# Mutating a minibinder against a bacterial phosphocholine cytidylyltransferase family protein

The starting design was a 74-residue minibinder that laid its second helix against a bacterial phosphocholine cytidylyltransferase family protein. All structures and effects on binding described here were computed rather than measured.

Target sequence: MVKTAVILAAGLGSRLKNRTSQIPKGFITVGGKSLIEQSVSKLLKSGIEKILIGTGHAAEHYDRFARNYSGTVVCVRNEKYAETGSMFTLYNMKDFIDDGFLLLESDLLYDRRGLTILQELTEPDVILASGRTDSNDEVFIEADSNGNLVKMSKNSADLKSIFGELVGITKISYPTFQKMCRFAAKEFSIQPKLDYEYALVGISGSTKILVKKIEDFVWCEIDDETHLQRAEGYIFPKIKEQI

Starting binder sequence: MPELSPAARARVERLHELRREAGREPGSRKARVAAKIAILEVRTSMTAEERAILRAQLGLSSDEELEQYFAQPA

At one end of the binder's helix, Arg29 rested on target Tyr174, and Lys30 formed salt bridges with target Asp98 and Asp99. Binder Val33, Lys36, Ile37 and Leu40 surrounded target Phe96, with Leu40 also reaching a target strand. At the other end, binder Glu41 met a target loop at Gly71.

Each variant mutated the binder and was compared with the parent sequence, the best design up to that point.

## Lys36Met

Binder Lys36 lay against target Phe96. In the Lys36Met variant, the predicted hold on the target was weaker, and lysine stayed. No reliable bound structure emerged, so the cause is uncertain, although lysine's charge may suit the acidic residues near that ring.

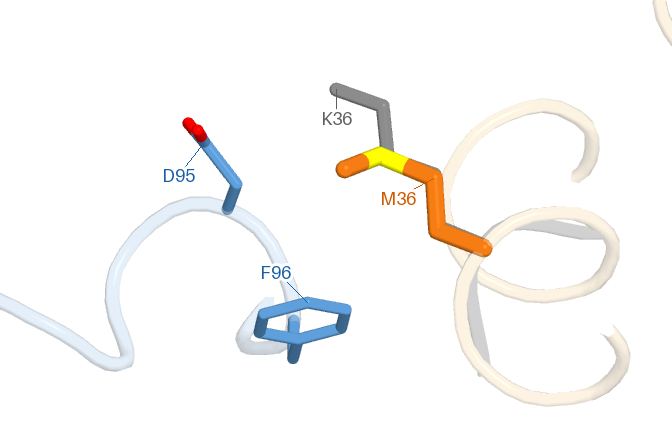
Lys36Met beside target Asp95 and Phe96, with the old side chain in gray, the new one in orange and target residues in blue. The close-ups each come from a single predicted structure, whose polar contacts are dashed; the text follows the consensus of the predictions, so the two can differ.

## Val33Arg

Binder Val33 sat against target Phe96 and Asp98. Val33Arg seemed to hurt predicted binding severely and was dropped. The binder could not be placed with confidence. Arginine may simply be too long for this site, even with an aspartate nearby.

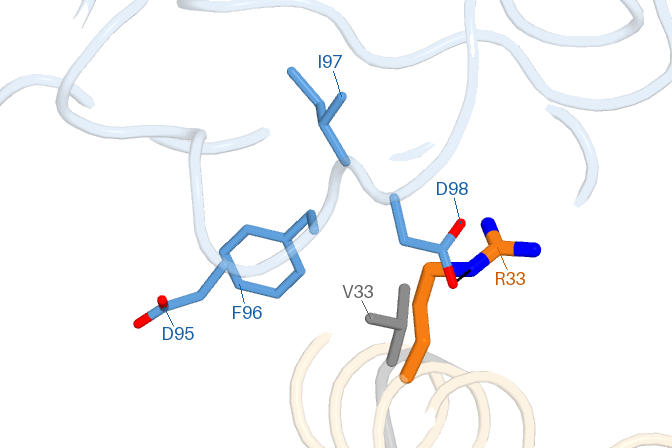
Val33Arg with target residues Asp95 through Asp98.

## Lys30Tyr

Binder Lys30 paired with target Asp98 and Asp99. The Lys30Tyr change greatly weakened predicted binding, so the parent sequence stood. The variant's contacts were uncertain, but a neutral ring cannot form salt bridges and probably suits this acidic loop poorly.

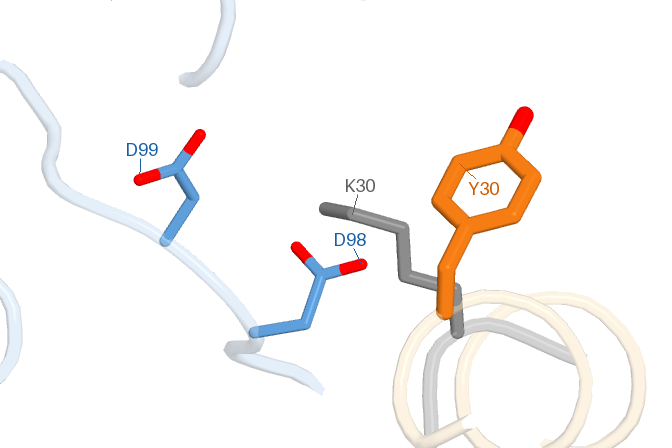
Lys30Tyr near target Asp98 and Asp99.

## Ile37Glu

Binder Ile37 touched target Lys50 and Phe96. The computed binding call for Ile37Glu was a large loss, and isoleucine was retained. There was no dependable pose to inspect. Placing a carboxylate against the phenyl ring may have cost more than any attraction to Lys50 could repay.

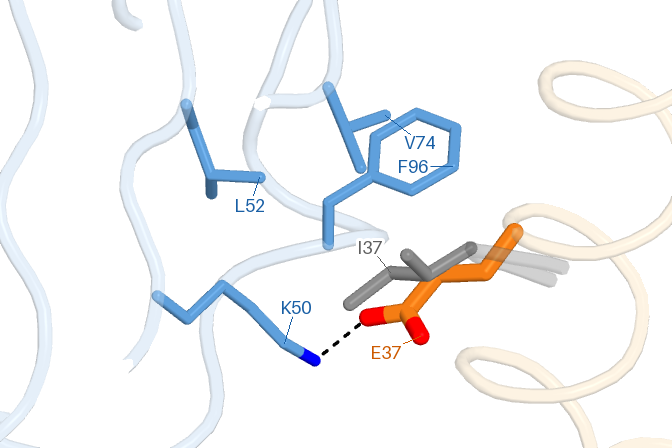
Ile37Glu among target Lys50, Leu52, Val74 and Phe96.

## Glu41Leu

Binder Glu41 rested on target Gly71 and hydrogen-bonded to its backbone. Glu41Leu was predicted to stabilize the complex greatly, and this variant became the parent sequence.

Leucine gave up the hydrogen bond, stayed against Gly71 and reached target Val74. The binder's first helix also engaged: Arg11 bonded to the backbone of target Arg67 and touched Ser70, while binder Arg14 met Gly71. Binder Leu40 lost contact with target Val76. The gain plausibly came from covering Val74 with a nonpolar side chain and bringing another helix into the interface.

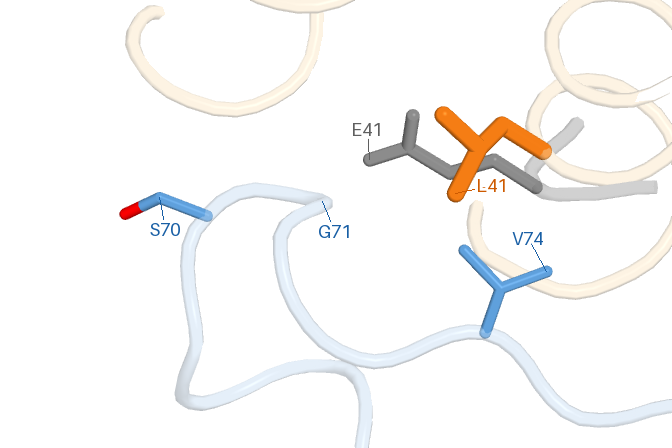
Glu41Leu beside target Ser70, Gly71 and Val74.

## Arg14His

On the binder's first helix, Arg14 leaned on target Gly71. In the modelled complex, the Arg14His variant bound about as favorably as the parent sequence and was not adopted. Histidine touched target Ser70 and Gly71 and hydrogen-bonded to the latter's backbone. These additions brought no evident benefit, perhaps because a surface hydrogen bond largely replaces one to water.

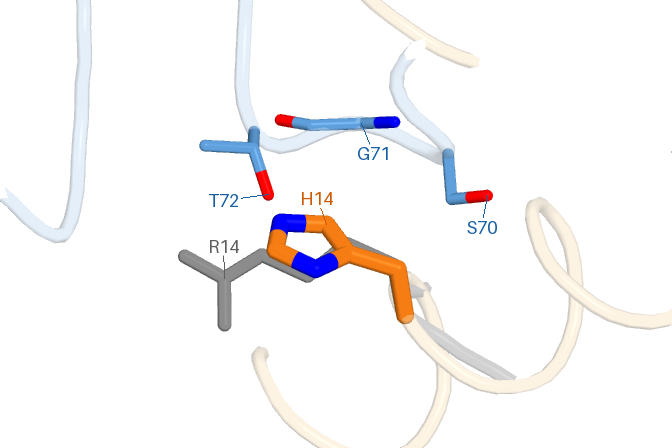
Arg14His near target Ser70, Gly71 and Thr72.

## Leu40Phe

Binder Leu40 contacted target Val74 and Phe96. With Leu40Phe, the predicted grip on the target was weaker, and the mutation was set aside. The ring kept both contacts and added target Cys75 and Val76. However, binder Lys36 lost its packing against target Asp95, as did binder Leu41 against Val74, suggesting that the extra bulk displaced its neighbors.

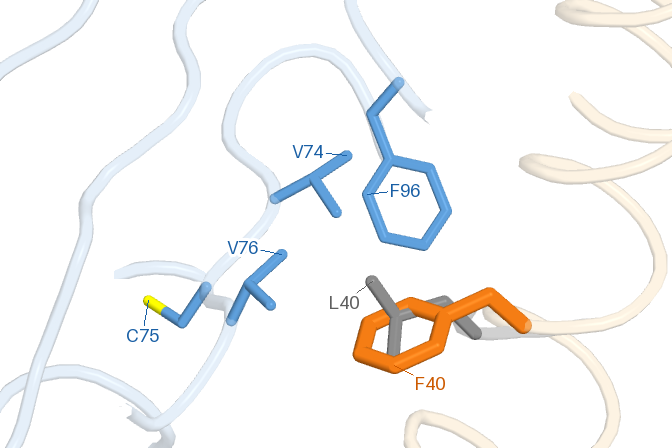
Leu40Phe against target Val74, Cys75, Val76 and Phe96.

## Met46Phe

Met46, in a binder loop, had no consistent contact with the target. Met46Phe seemed to help predicted binding and was carried forward. Phenylalanine only grazed target Arg67, so the contacts do not explain the gain.

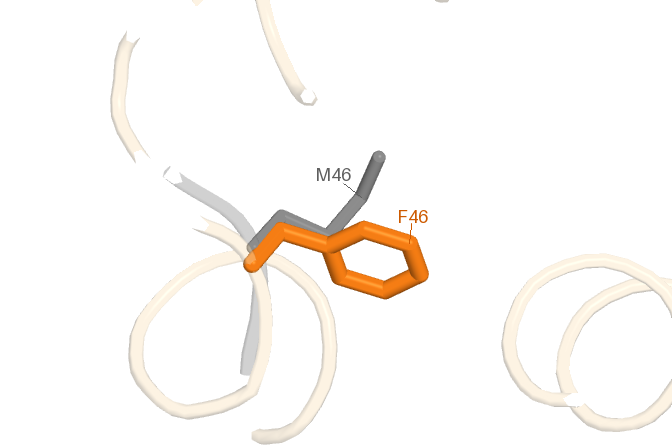
Met46Phe, with no target residue close enough to be drawn.

## Leu40Gln

In this parent sequence, binder Leu40 touched target Val74, Val76 and Phe96. The Leu40Gln change improved predicted binding and was kept.

Glutamine preserved those contacts and added a hydrogen bond to the backbone of target Cys75, although binder Ile37 slipped off Phe96. Its methylene groups can pack against nonpolar neighbors while its amide meets the strand's backbone, a combination that probably suited this mixed surface.

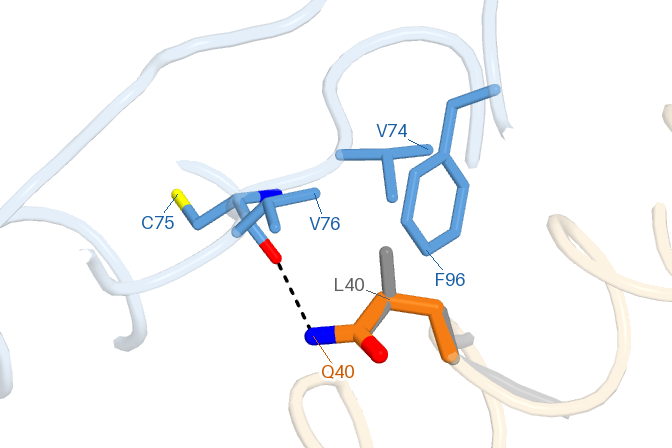
Leu40Gln against target Val74, Cys75, Val76 and Phe96.

## Arg29Lys

Binder Arg29 now rested on target Asp98 and Tyr174. The computed binding call for Arg29Lys was essentially no change, so arginine remained. Lysine made only glancing contact with target Lys94, Asp95, Ile97, Asp98 and Tyr174. Close packing may matter little here, at least while the positive charge is conserved.

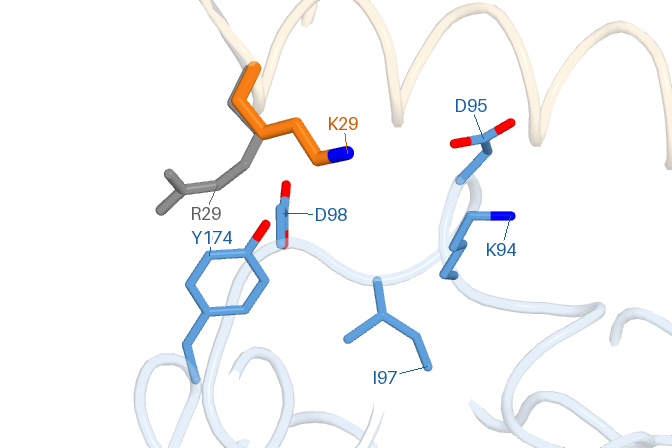
Arg29Lys near target Lys94, Asp95, Ile97, Asp98 and Tyr174.

## Ser45Ala

Ser45, in the binder's loop, brushed target Arg67 and Val73. Ser45Ala left the predicted stability of the complex about the same and was not retained. Alanine kept only a faint contact with Arg67, suggesting that the serine hydroxyl contributed little.

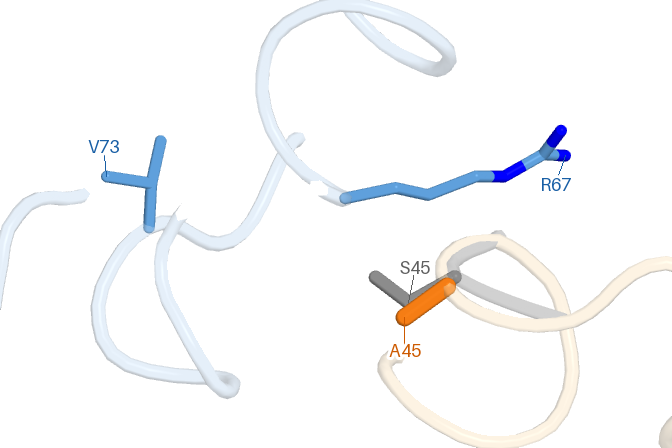
Ser45Ala near target Arg67 and Val73.

## Lys36Arg

Binder Lys36 lay along target Asp95 and Phe96, forming a salt bridge with the aspartate. The Lys36Arg variant was modelled to bind about as favorably as the parent sequence, which stayed in place. Arginine touched both residues without the salt bridge. Given methionine's earlier loss, a positive charge here may matter more than that particular bond.

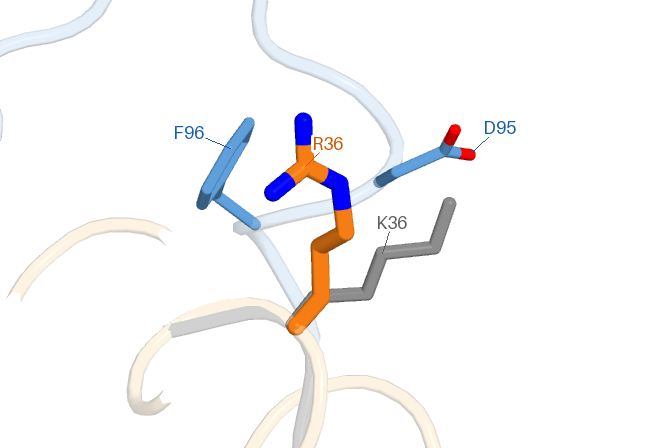
Lys36Arg beside target Asp95 and Phe96.

## Leu41Phe

Binder Leu41 spanned target Gly71 and Val74. In the Leu41Phe variant, the expected hold on the target was weaker, and leucine stayed. Phenylalanine touched Gly71 but, like the original glutamate, missed Val74. The site therefore seemed to need a particular shape as well as a nonpolar side chain.

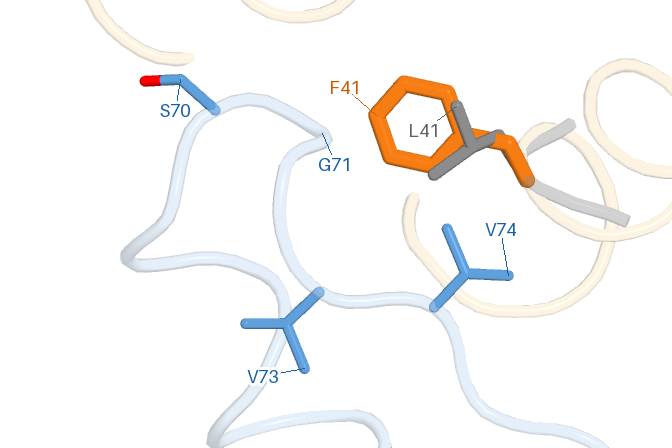
Leu41Phe with target Ser70, Gly71, Val73 and Val74.

## Ser45Tyr

Binder Ser45 only skimmed target Arg67 and Val73. Ser45Tyr seemed to hurt predicted binding and was discarded.

Tyrosine lay against target Asp63, Ala66, Arg67 and Val74, hydrogen-bonding to Asp63 and the Cys75 backbone. Binder Thr44 also reached Asp63. These added contacts leave the loss unexplained, a reminder that a larger interface need not be a more favorable one.

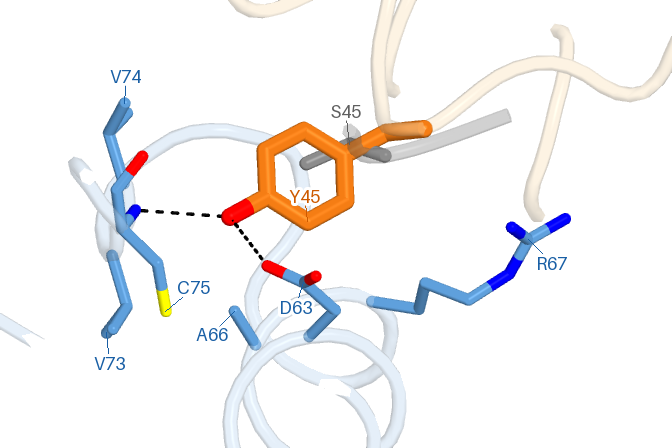
Ser45Tyr among target Asp63, Ala66, Arg67, Val73, Val74 and Cys75.

## Ile37Leu

By this stage, binder Ile37 touched only target Lys50. The Ile37Leu change seemed to do little to predicted binding, and isoleucine remained. Leucine kept Lys50 and added target Val74 and Phe96. Set beside the glutamate result, this suggests that nonpolar character mattered more than the exact branching.

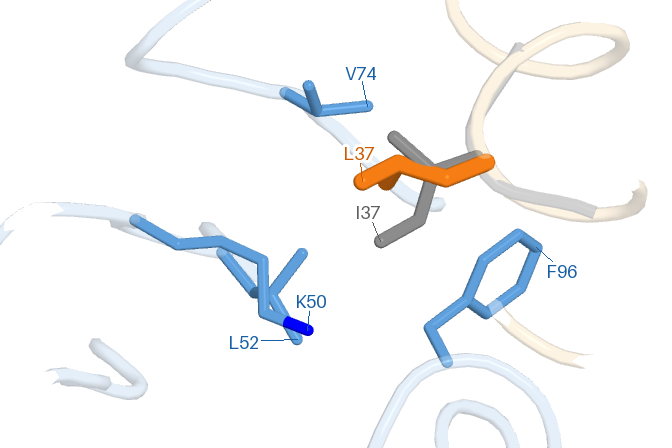
Ile37Leu among target Lys50, Leu52, Val74 and Phe96.

## Gln40Arg

Binder Gln40 contacted target Val74, Val76 and Phe96 and bonded to the Cys75 backbone. The computed binding call for Gln40Arg was a loss, so glutamine was retained. Arginine made the same contacts, which therefore cannot account for the difference. Partly burying its larger, charged group may have been costly.

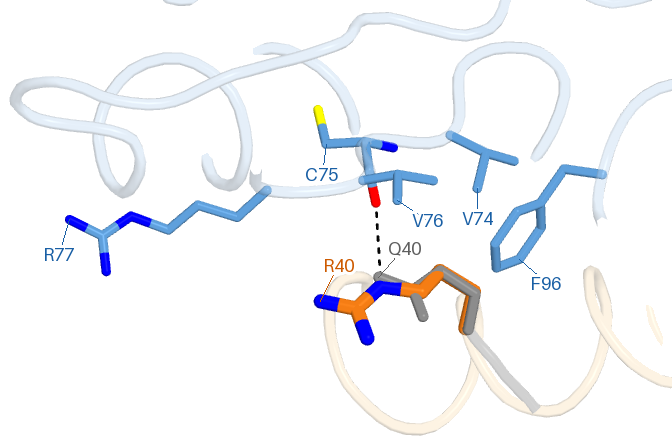
Gln40Arg with target Val74, Cys75, Val76, Arg77 and Phe96.

## Arg11Glu

Binder Arg11 touched target Arg67 and Ser70 and hydrogen-bonded to the Arg67 backbone. Arg11Glu was predicted to destabilize the complex and was dropped. Glutamate kept Ser70 but left Arg67, bonding instead to the backbone of target Gly71. A carboxylate cannot donate a hydrogen bond to a backbone carbonyl as arginine can, which may explain the switch.

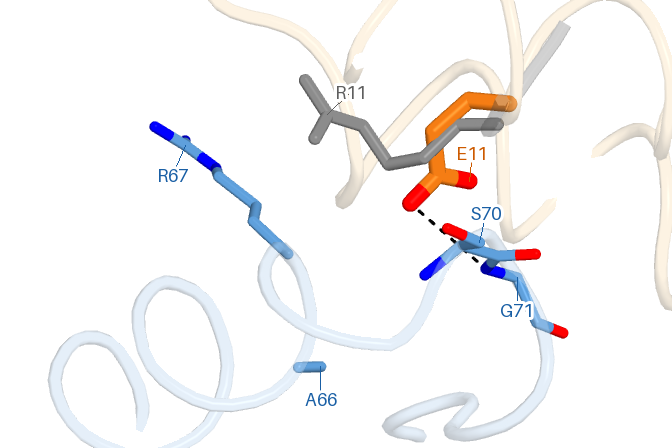
Arg11Glu near target Ala66, Arg67, Ser70 and Gly71.

## Arg11Asp

Arg11Asp replaced the same binder arginine, which lay against target Arg67 and Ser70. In the modelled complex, this variant bound less favorably than the parent sequence and was not kept. Aspartate likewise touched Ser70 and bonded to the target's Gly71 backbone. Neither acid paired with Arg67 despite their opposite charges, and the substitute bond apparently did not compensate for losing that contact.

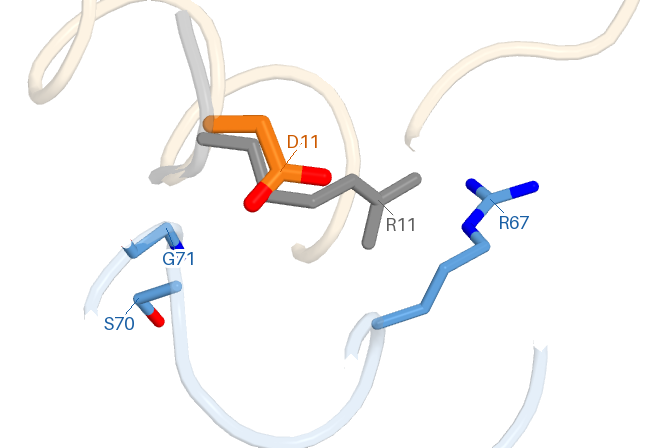
Arg11Asp near target Arg67, Ser70 and Gly71.

## Glu41Leu + Met46Phe + Leu40Gln

The highest-ranked design carried Glu41Leu + Met46Phe + Leu40Gln. It was predicted to bind far better than the start, with a confidently modelled interface.

Final binder sequence: MPELSPAARARVERLHELRREAGREPGSRKARVAAKIAIQLVRTSFTAEERAILRAQLGLSSDEELEQYFAQPA

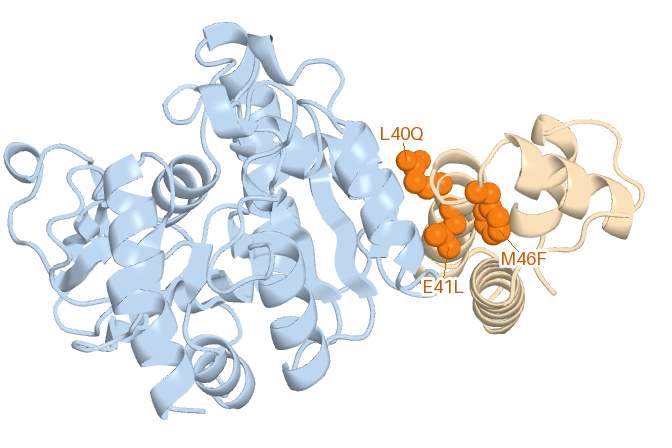
The whole final complex, with the target in pale blue, the binder in pale orange and the side chains of Glu41Leu + Met46Phe + Leu40Gln as orange spheres.

## What this target wants from a binder

The predictions favor a helix running from the target's acidic loop, across Phe96, to the strand around Val74. On the binder, that means compact valine at position 33, isoleucine or leucine at 37, and leucine at 41 to cover target Gly71 and Val74. At binder position 40, they favor neutral glutamine, which both packs and hydrogen-bonds to the target's Cys75 backbone.

Positive side chains are favored at binder positions 30 and 36, facing target Asp98 and Asp95, while position 29 accepts arginine or lysine. On the first helix, arginine is preferred at 11, where it reaches the target's Arg67 backbone, and 14 tolerates arginine or histidine. In the binder's loop, the predictions favor a small residue at 45 and, for unclear reasons, phenylalanine at 46.

They argue against acids at binder positions 11, 37 and 41, arginine at 33 and 40, methionine at 36, tyrosine at 30 and 45, and phenylalanine at 40 and 41, even where the larger side chain touches more of the target.